The binder covers a face of the target made mostly of neighbouring β-strands, with a greasy centre and charged or polar residues around it. The target is a GNAT family N-acetyltransferase from an unclassified Paenibacillus, and the sequence used may be only one domain of it. GNAT enzymes transfer an acetyl group from acetyl-coenzyme A to an amine.

Target sequence: MVLCDDRPFAVESFASADTSILIGAEVDNQLIGFMSVRGGSVRRNHHNAYIVIGILRQYQGKGIGAGLFREMDVWARNTEIVRLELTVMTHNEPAVALYIKNGFEIEGTKRKSLVIDSKWVDEYYMSKILKKEKRTEDQILI

The binder is an antibody Fv. Its residues are marked VH or VL below and numbered sequentially along each chain; residues without a chain label belong to the target.

Starting VH and VL: VH: DVQLQESGPSLVKPSQTLSLTCSVTGDSITNRRWSWIRKFPGNRLEYMGYVNRRGSAYYNPSLKSRISITRDTSKNQYYLDLNSVTTEDTATYYCANRNLGYWGQGTLVTVSA VL: DIVLTQSPATLSVTPGNSVSLSCRASQSVFIFLHWYQQKSHESPRLLIKAADMRNSGIPSRFSGSGSGTDFTLSINSVETEDFGMYFCQQLMSKPYTFGGGTKLEIK

Co-folded model of the target and the binder:
């Protein structure tokens, strides 16, 4: 009897360091999605990390993105990371929705940052701020 | 820290099954993926396969149906069985954590009449 | 299978000098690439994970770079204990293939 092997996908770390991780998602022993999280290299930005996420088209909309973010969130709680950021094409509605559902907020529009099929494409700057301390919550209770 | 040690015969005759054990200490075998890798004469490395945290295995297609990787969680060990060996299977065999820096010392297995 | 081509096959260097080792993939592996060192009579030692993440305990003179198909392992100020074989491995597509290696030797 194969219990956990019947699940549609497995998510796990492929590599990690102090503020960086590479997470992969697999179906039937094939990599079908990934998330790269890279923390800043200097003192002023090592609390900040940039995310790149990719999911094969045929596997989009199947909870894989949410699984990658869940694994990332568990890992990130044990790091010094306070801020996660990414960019995404403004017309990529499924990806934007995924990021919003996972606690990201739009901080601005990166205008004409790409040329795709001879057309200008805008991107959003999006970020998520991780809650590391309870000081503000304690102050509210007074 | 995690330590791995290969054990098994150093000489196997052609057509027999090569069987190796990897004993793991310092972590539970259910917490990671555990791999077998071999190094042929001439410095060619081949990834043979792994057993994952759930007990399922992956096998390199180049080994077809000759390979089996299993585990025994009560002994904290995992195993390699390679059937129908030939002299081309002569190599140093390593157990290793798939994506981390823990490797056994390796064991040379010679396939010879 | 993804083929990893390492060059040069042999690299002779005087201690104190810097070197770069190349690994080229036959198709993109994004950043799913590891670097290993193997000295004579030793097991492989993981140096670099995911193209540029230095493994714990690895000296800072080792660094990795690249993505996609072209990857580089750099060793600044080579020390005598650095001589040996260096392998790359991709983890993008199974089977997880290795490069043929670069031998780093004293000159």
């Amino acid at each position: 009897m194969v219990l956990c092997d019947d699940r549609p996908f497995a998510v796990e770390s492929f590599a990690s360091a102090d503020t960086s991780i590479l997470i992969g998602a697999e179906v039937d022993n094939q990599l079908i999605g990934f998330m790269s999280v890279r923390g800043g290299s200097v003192r002023r930005n090592h609390h900040n990390a940039y995310i790149v996420i990719g999911i094969l088209r045929q596997y989009q909309g199947k909870g894989i993105g949410a699984g990658l973010f869940r694994e990332m969130d568990v890992w990130a709680r044990n790091t010094e990371i306070v801020r996660l950021e990414l960019t995404v094409m403004t017309h990529n509605e499924p990806a934007v929705a995924l990021y919003i559902k996972n606690g990201f907020e739009i901080e601005g529009t990166k205008r004409k940052s790409l040329v795709i099929d001879s057309k200008w494409v805008d991107e959003y700057y999006m970020s998520k701020i991780l809650k590391k301390e309870k000081r503000t919550e304690d102050q509210i209770l007074i | 820290d995690v330590q791995l040690q290969e054990s098994g015969p150093s000489l196997v005759k052609p057509s027999q099954t090569l069987s190796l054990t990897c004993s793991v200490t310092g972590d539970s075998i259910t917490n990671r993926r555990w791999s077998w890798i071999r190094k042929f004469p001439g410095n060619r490395l081949e990834y043979m396969g792994y057993v994952n945290r759930r007990g399922s295995a992956y096998y390199n297609p180049s080994l077809k149906s000759r390979i089996s990787i299993t585990r025994d969680t009560s002994k904290n060990q995992y195993y390699l069985d390679l059937n129908s060996v030939t002299t081309e299977d002569t190599a140093t065999y390593y157990c290793a954590n798939r994506n981390l820096g823990y490797w056994g010392q390796g064991t040379l297995v010679t396939v010879s009449a | 299978d993804i083929v990893l081509t390492q060059s040069p096959a042999t690299l002779s260097v005087t201690p104190g000098n810097s070197v770069s080792l190349s690994c080229r993939a036959s198709q993109s592996v994004f950043i799913f690439l590891h670097w290993y060192q193997q000295k004579s009579h030793e097991s492989p030692r993981l140096l670099i994970k995911a193209a540029d993440m230095r493994n714990s305990g690895i000296p800072s003179r080792f660094s990795g770079s690249g993505s996609g198909t072209d990857f580089t392992l750099s060793i600044n100020s080579v020390e005598t204990e650095d001589f040996g074989m260096y392998f790359c491995q991709q983890l993008m597509s199974k089977p997880y293939t290795f490069g043929g290696g670069t031998k780093l030797e004293i000159k």

Both the structures and the binding outcomes described here were computed from models, and none of them has been tested at the bench.

The greasy centre consisted of Phe14, Leu22, Leu31 and Phe34, with Ile32 and Leu56 close by. Glu12 and Glu26 supplied negative charge, Arg38 supplied positive charge, and Asn29 and Gln30 offered polar groups. In the starting model, VL Phe32 reached across the greasy centre, while VL Phe30, Ile31, Ala50 and Met92 made smaller contacts there. VH Arg33, Arg53 and Arg98 paired with the glutamates, as did VL Lys94, and VL Asp52 paired with Arg38. This starting design was the first current lead.

The first step was the mutation VL isoleucine 31 to leucine, in CDR-L1. The binder bearing it was predicted to engage the target more tightly than the current lead did, so it became the new lead. Both side chains packed on Leu22. Around them, VL Phe32 also came against Gly24 and the backbone of VL Met92 hydrogen-bonded with that of Leu31, while VH Arg33 lost its salt bridge with Glu26. Leucine and isoleucine are equally greasy and equal in size, so the gain probably came from a slightly different fit, though the contacts do not settle it.

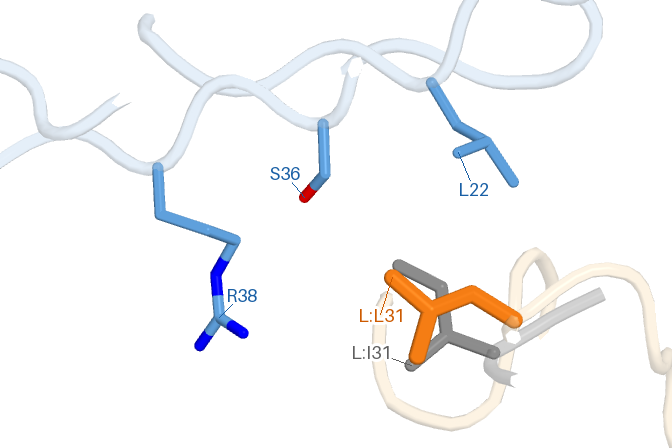
VL isoleucine 31 to leucine, with the old side chain in gray, the new one in orange and target residues Leu22, Ser36 and Arg38 in blue. Throughout, dashed lines are the polar contacts of just the one model drawn; a bond that most other predictions lack is treated as absent in the text.

Next came VL phenylalanine 30 to methionine, also in CDR-L1. Engineered into the current lead, the mutation was predicted to loosen binding to the target, and the lead stayed as it was. Phenylalanine had packed on Phe34. Methionine kept that contact and added Ile32 and Leu56, and VL Leu31 now touched Phe34 too. More contacts did not mean a better prediction here. One possible reason is the loss of an aromatic ring beside Phe34, but the contact list alone does not explain the result.

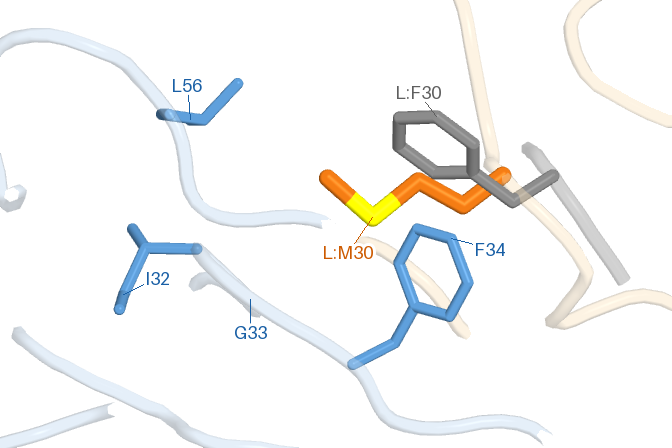
VL phenylalanine 30 to methionine, drawn with target residues Ile32, Gly33, Phe34 and Leu56.

The following step changed VH asparagine 99 to tyrosine, in CDR-H3. The variant was predicted to bind the target about as well as the current lead, which was kept. Asparagine had made only marginal contact with Phe14, whereas tyrosine packed against it. The added aromatic contact seems to have brought little net benefit at this position.

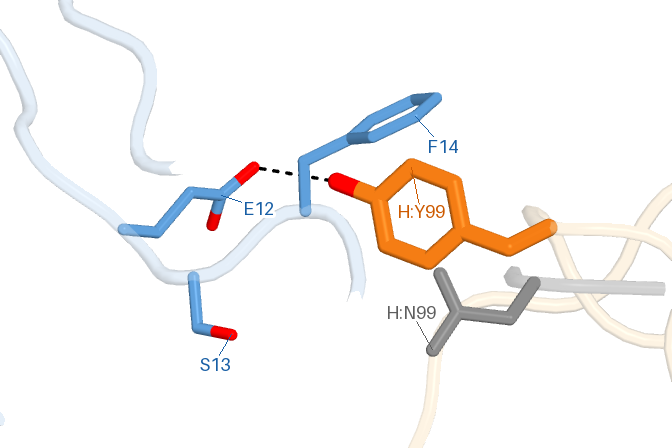
VH asparagine 99 to tyrosine, drawn with target residues Glu12, Ser13 and Phe14.

VL phenylalanine 32 to valine was then assessed, in CDR-L1; the binder was predicted to underperform the current lead by a wide margin, and the mutation was dropped. The phenylalanine had packed on Phe14, Leu22, Gly24, Leu31 and Phe34, more of the target than any other single side chain touched. With valine, the model gave no reliable placement of the binder, so no new contacts can be read from it. Valine is greasy but much smaller and not aromatic, and was probably too small to fill the same space.

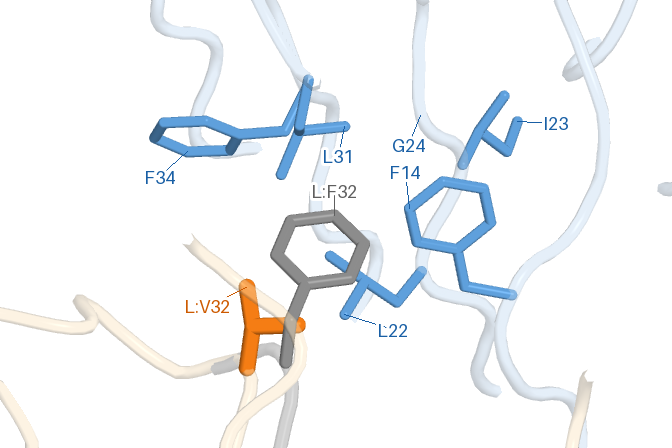
VL phenylalanine 32 to valine, drawn with target residues Phe14, Leu22, Ile23, Gly24, Leu31 and Phe34.

The next mutation was VL lysine 94 to glycine, in CDR-L3. The binder bearing it was predicted to engage the target about as tightly as the current lead, which did not change. Lysine had formed a salt bridge with Glu26 and had hydrogen-bonded to and packed on Asn29. Glycine kept only a hydrogen bond between its backbone and that of Asn29. In the same model, VH Arg33 and Arg98 both formed salt bridges with Glu26, and VH Tyr50 hydrogen-bonded to Asn29. These VH contacts may have made up for the missing lysine.

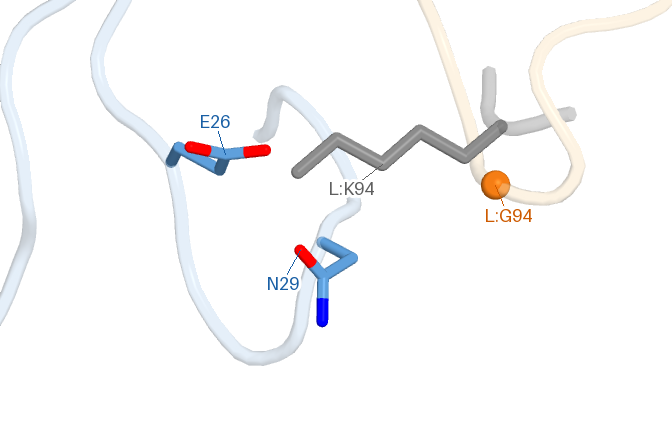
VL lysine 94 to glycine, drawn with target residues Glu26 and Asn29.

VL alanine 50 to leucine followed, in CDR-L2. Engineered into the current lead, it was predicted to loosen binding to the target severely, so the alanine was retained. Alanine had packed on Leu22. The leucine variant had no dependable modelled position on the target, which leaves its contacts unknown. Since leucine is just as greasy but bulkier, the likeliest problem was a lack of room.

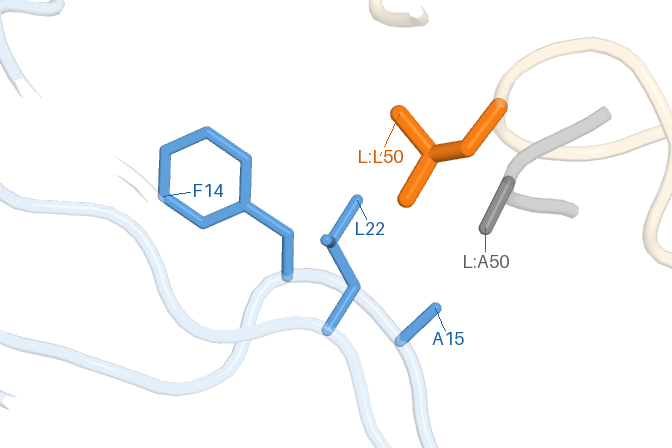
VL alanine 50 to leucine, drawn with target residues Phe14, Ala15 and Leu22.

The next step was VH tyrosine 50 to glutamine, in CDR-H2. The variant was predicted to bind the target better, and it became the current lead, now carrying VL Leu31 and VH Gln50. Neither the tyrosine in the previous lead nor the glutamine held a steady contact with the target. The only change recorded was VL Ser93 packing on Gln30. The contacts therefore do not explain the improvement.

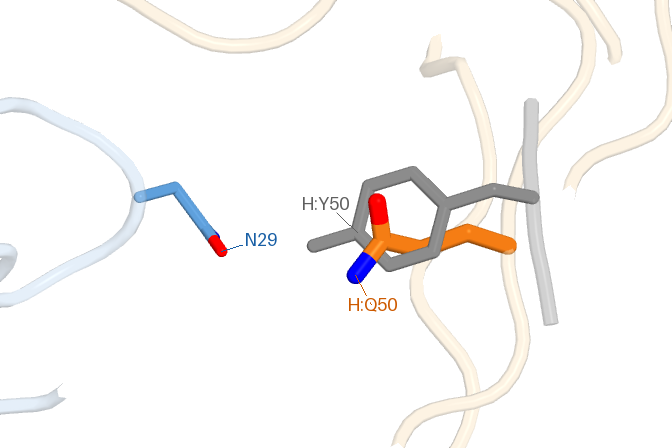
VH tyrosine 50 to glutamine, drawn with target residue Asn29.

VL methionine 92 to tryptophan was assessed next, in CDR-L3; the binder was predicted to outperform the current lead and replaced it, adding Trp92 to the two earlier mutations. Methionine had packed on Leu31 and shared a backbone hydrogen bond with it. Tryptophan packed on Leu31, Ile32 and Leu56, and that backbone bond was no longer seen. Nearby, VL Ser93 now hydrogen-bonded to Gln30, as did the backbone of VL Lys94. The broad aromatic side chain probably helped by covering more of the greasy surface.

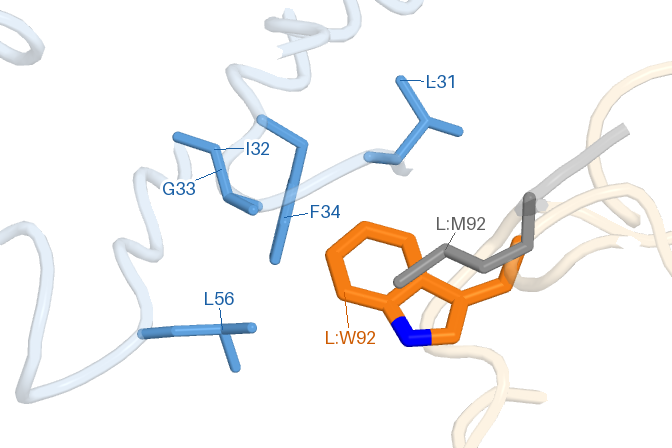
VL methionine 92 to tryptophan, drawn with target residues Leu31, Ile32, Gly33, Phe34 and Leu56.

The same position was then changed from VL tryptophan 92 to leucine. The binder bearing leucine was predicted to engage the target far less tightly than the current lead did, so tryptophan stayed. Leucine still packed on Leu31 but lost Ile32 and Leu56. VH Asn99 also lost its contacts with Phe14 and the backbone of Ser13. VH Arg53 and Arg98 gained salt bridges with Glu12 and Glu26 respectively, evidently without making up the difference. Leucine is greasy but smaller, and probably left part of the surface uncovered.

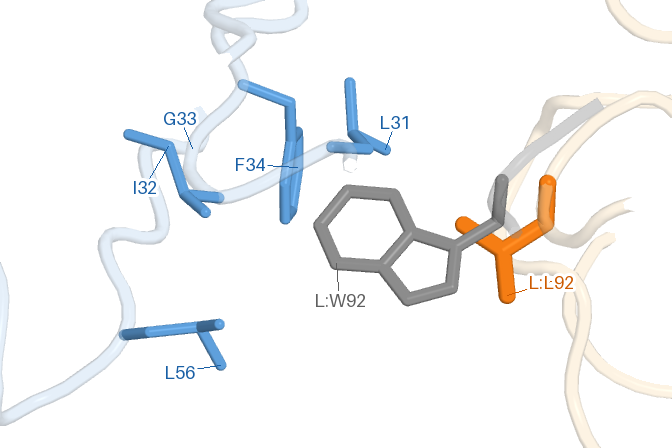
VL tryptophan 92 to leucine, drawn with target residues Leu31, Ile32, Gly33, Phe34 and Leu56.

VL lysine 94 to glycine was tried again, this time with Trp92 present. Engineered into this lead, the mutation was predicted to loosen binding to the target, and lysine was kept. Lysine had paired with Glu26, hydrogen-bonded to and packed on Asn29, and used its backbone to reach Gln30. Glycine kept no more than a marginal contact with Gln30, and VH Asn99 lost its hydrogen bond to the backbone of Ser13. Unlike in the earlier attempt, no new VH contacts appeared, which may be why the missing charge now mattered.

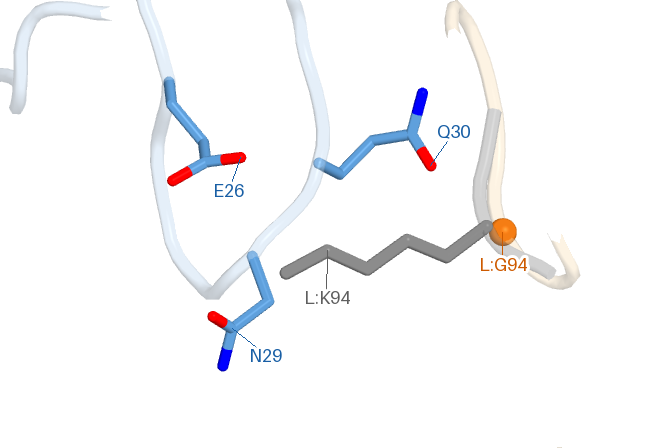
VL lysine 94 to glycine in the Trp92 background, drawn with target residues Glu26, Asn29 and Gln30.

The next mutation was VL methionine 53 to isoleucine, in CDR-L2. The variant was predicted to bind the target about as well, and the current lead was unchanged. Methionine had packed on Ser16, Ser20, Ile21 and Arg38; isoleucine kept Ser20 and Arg38. VH Asn99 lost its contacts, while VH Arg53 and Arg98 gained salt bridges with the glutamates. A shorter greasy side chain seems to have been adequate at this edge.

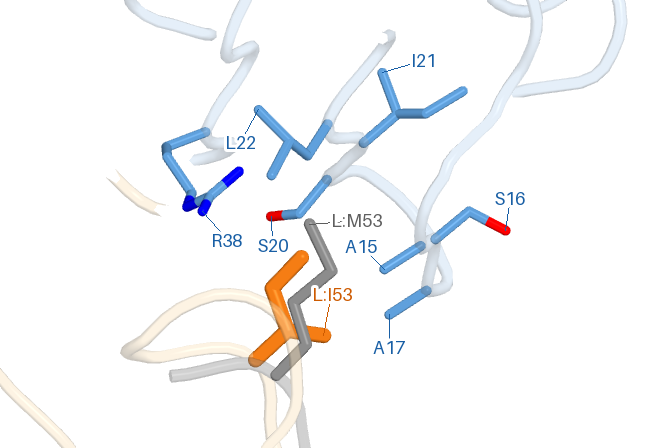
VL methionine 53 to isoleucine, drawn with target residues Ala15, Ser16, Ala17, Ser20, Ile21, Leu22 and Arg38.

VH arginine 54 to lysine was assessed after that, in CDR-H2; the binder was predicted to perform like the current lead, which was kept. Neither side chain held a steady contact with the target, and both are positively charged, so little change would be expected. The hydrogen bond from VH Asn99 to the backbone of Ser13 was missing from this model, with no visible cost.

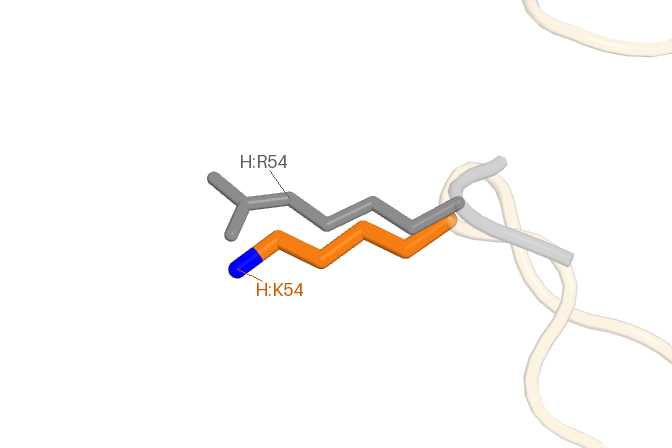
VH arginine 54 to lysine, with no target residue close enough to be drawn.

The next step returned to CDR-L3 with VL tryptophan 92 to glutamate. The binder bearing glutamate was predicted to engage the target far less tightly than the current lead did, and the mutation was rejected. Tryptophan had packed on Leu31, Ile32 and Leu56. The glutamate variant could not be placed on the target with any confidence. A negative charge is poorly suited to such a greasy patch, which probably accounts for much of the loss.

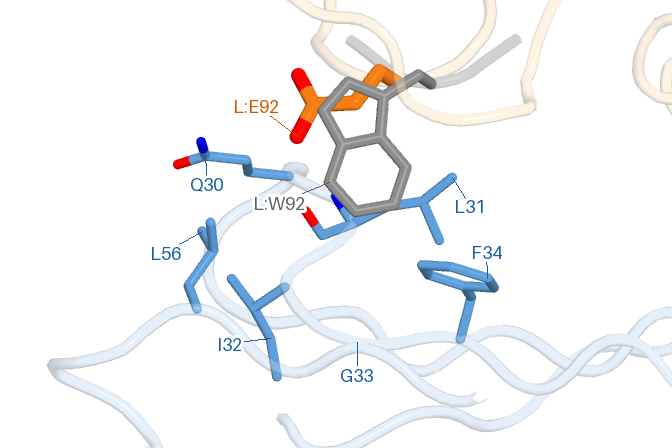
VL tryptophan 92 to glutamate, drawn with target residues Gln30, Leu31, Ile32, Gly33, Phe34 and Leu56.

VL leucine 91 to methionine came next, also in CDR-L3. Engineered into the current lead, it was predicted to preserve binding to the target, and the lead stayed the same. Both side chains packed on Phe14. They are similar in size and both greasy, which fits the small effect.

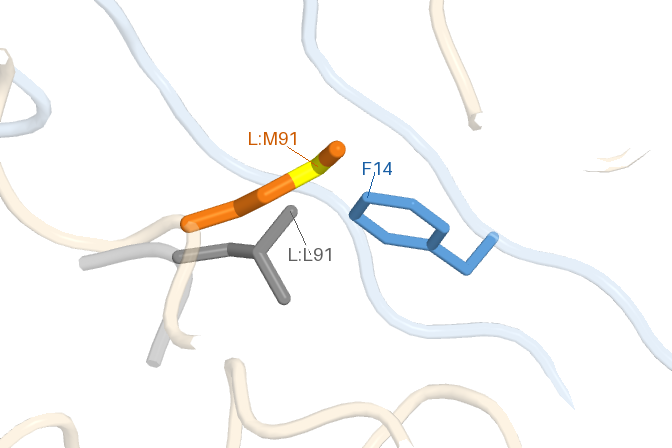
VL leucine 91 to methionine, drawn with target residue Phe14.

The last step was VH arginine 98 to asparagine, in CDR-H3. The variant was predicted to bind the target about as well as the current lead, which was again kept. Arginine had formed a salt bridge with Glu12, and the uncharged asparagine held no steady contact. VH Arg33 could also pair with Glu12, so the lost salt bridge may have been partly redundant.

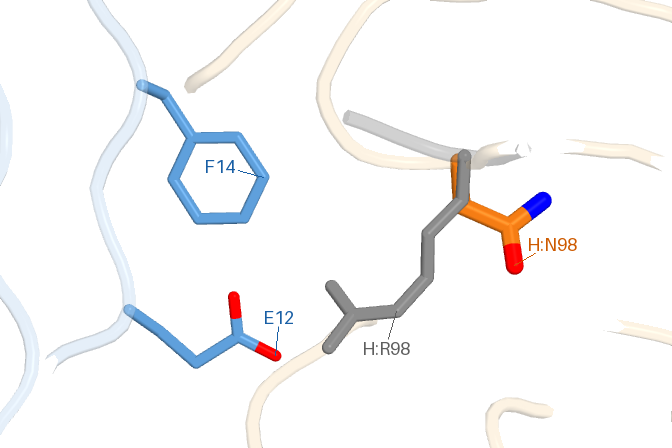
VH arginine 98 to asparagine, drawn with target residues Glu12 and Phe14.

The best design overall was therefore the lead set by VL methionine 92 to tryptophan. It carried three mutations, VL Leu31, VH Gln50 and VL Trp92, and was predicted to bind far better than the starting design.

Best VH and VL: VH: DVQLQESGPSLVKPSQTLSLTCSVTGDSITNRRWSWIRKFPGNRLEYMGQVNRRGSAYYNPSLKSRISITRDTSKNQYYLDLNSVTTEDTATYYCANRNLGYWGQGTLVTVSA VL: DIVLTQSPATLSVTPGNSVSLSCRASQSVFLFLHWYQQKSHESPRLLIKAADMRNSGIPSRFSGSGSGTDFTLSINSVETEDFGMYFCQQLWSKPYTFGGGTKLEIK

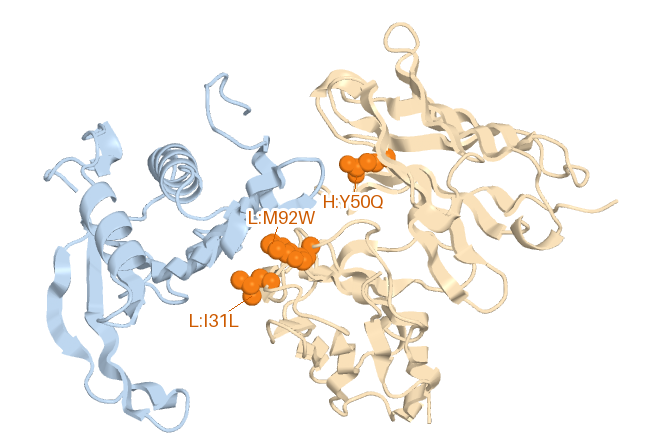
The whole complex, with the target in pale blue, the binder in pale orange and the side chains that differ from the start as orange spheres.

The predictions favor a binder that fills the target's greasy centre from VL. Position 92 carried much of this: tryptophan was preferred to methionine, and replacing it with leucine or glutamate was costly. VL 32 needs a large aromatic side chain, since valine was far worse than phenylalanine. VL 30 favored phenylalanine over methionine, and VL 31 favored leucine over isoleucine, though the contacts explain neither preference well. VL 50 should stay small, because leucine in place of alanine was very unfavorable.

Around the rim, positive charge suits Glu12 and Glu26, but its value depends on the surroundings. Lysine at VL 94 was dispensable in one background and useful in the Trp92 background, while VH Arg98 could be replaced without a clear penalty. VH Arg33 and VL Asp52 made salt bridges in the best model, but neither was mutated, so their importance remains open. Glutamine at VH 50 was favored over tyrosine for reasons the contacts do not show.

The single substitutions tried at VH 54, VH 99, VL 53 and VL 91 changed little, which suggests some freedom there. The main things to avoid are shrinking the side chains at VL 32 or 92, putting a negative charge at VL 92, and adding bulk at VL 50.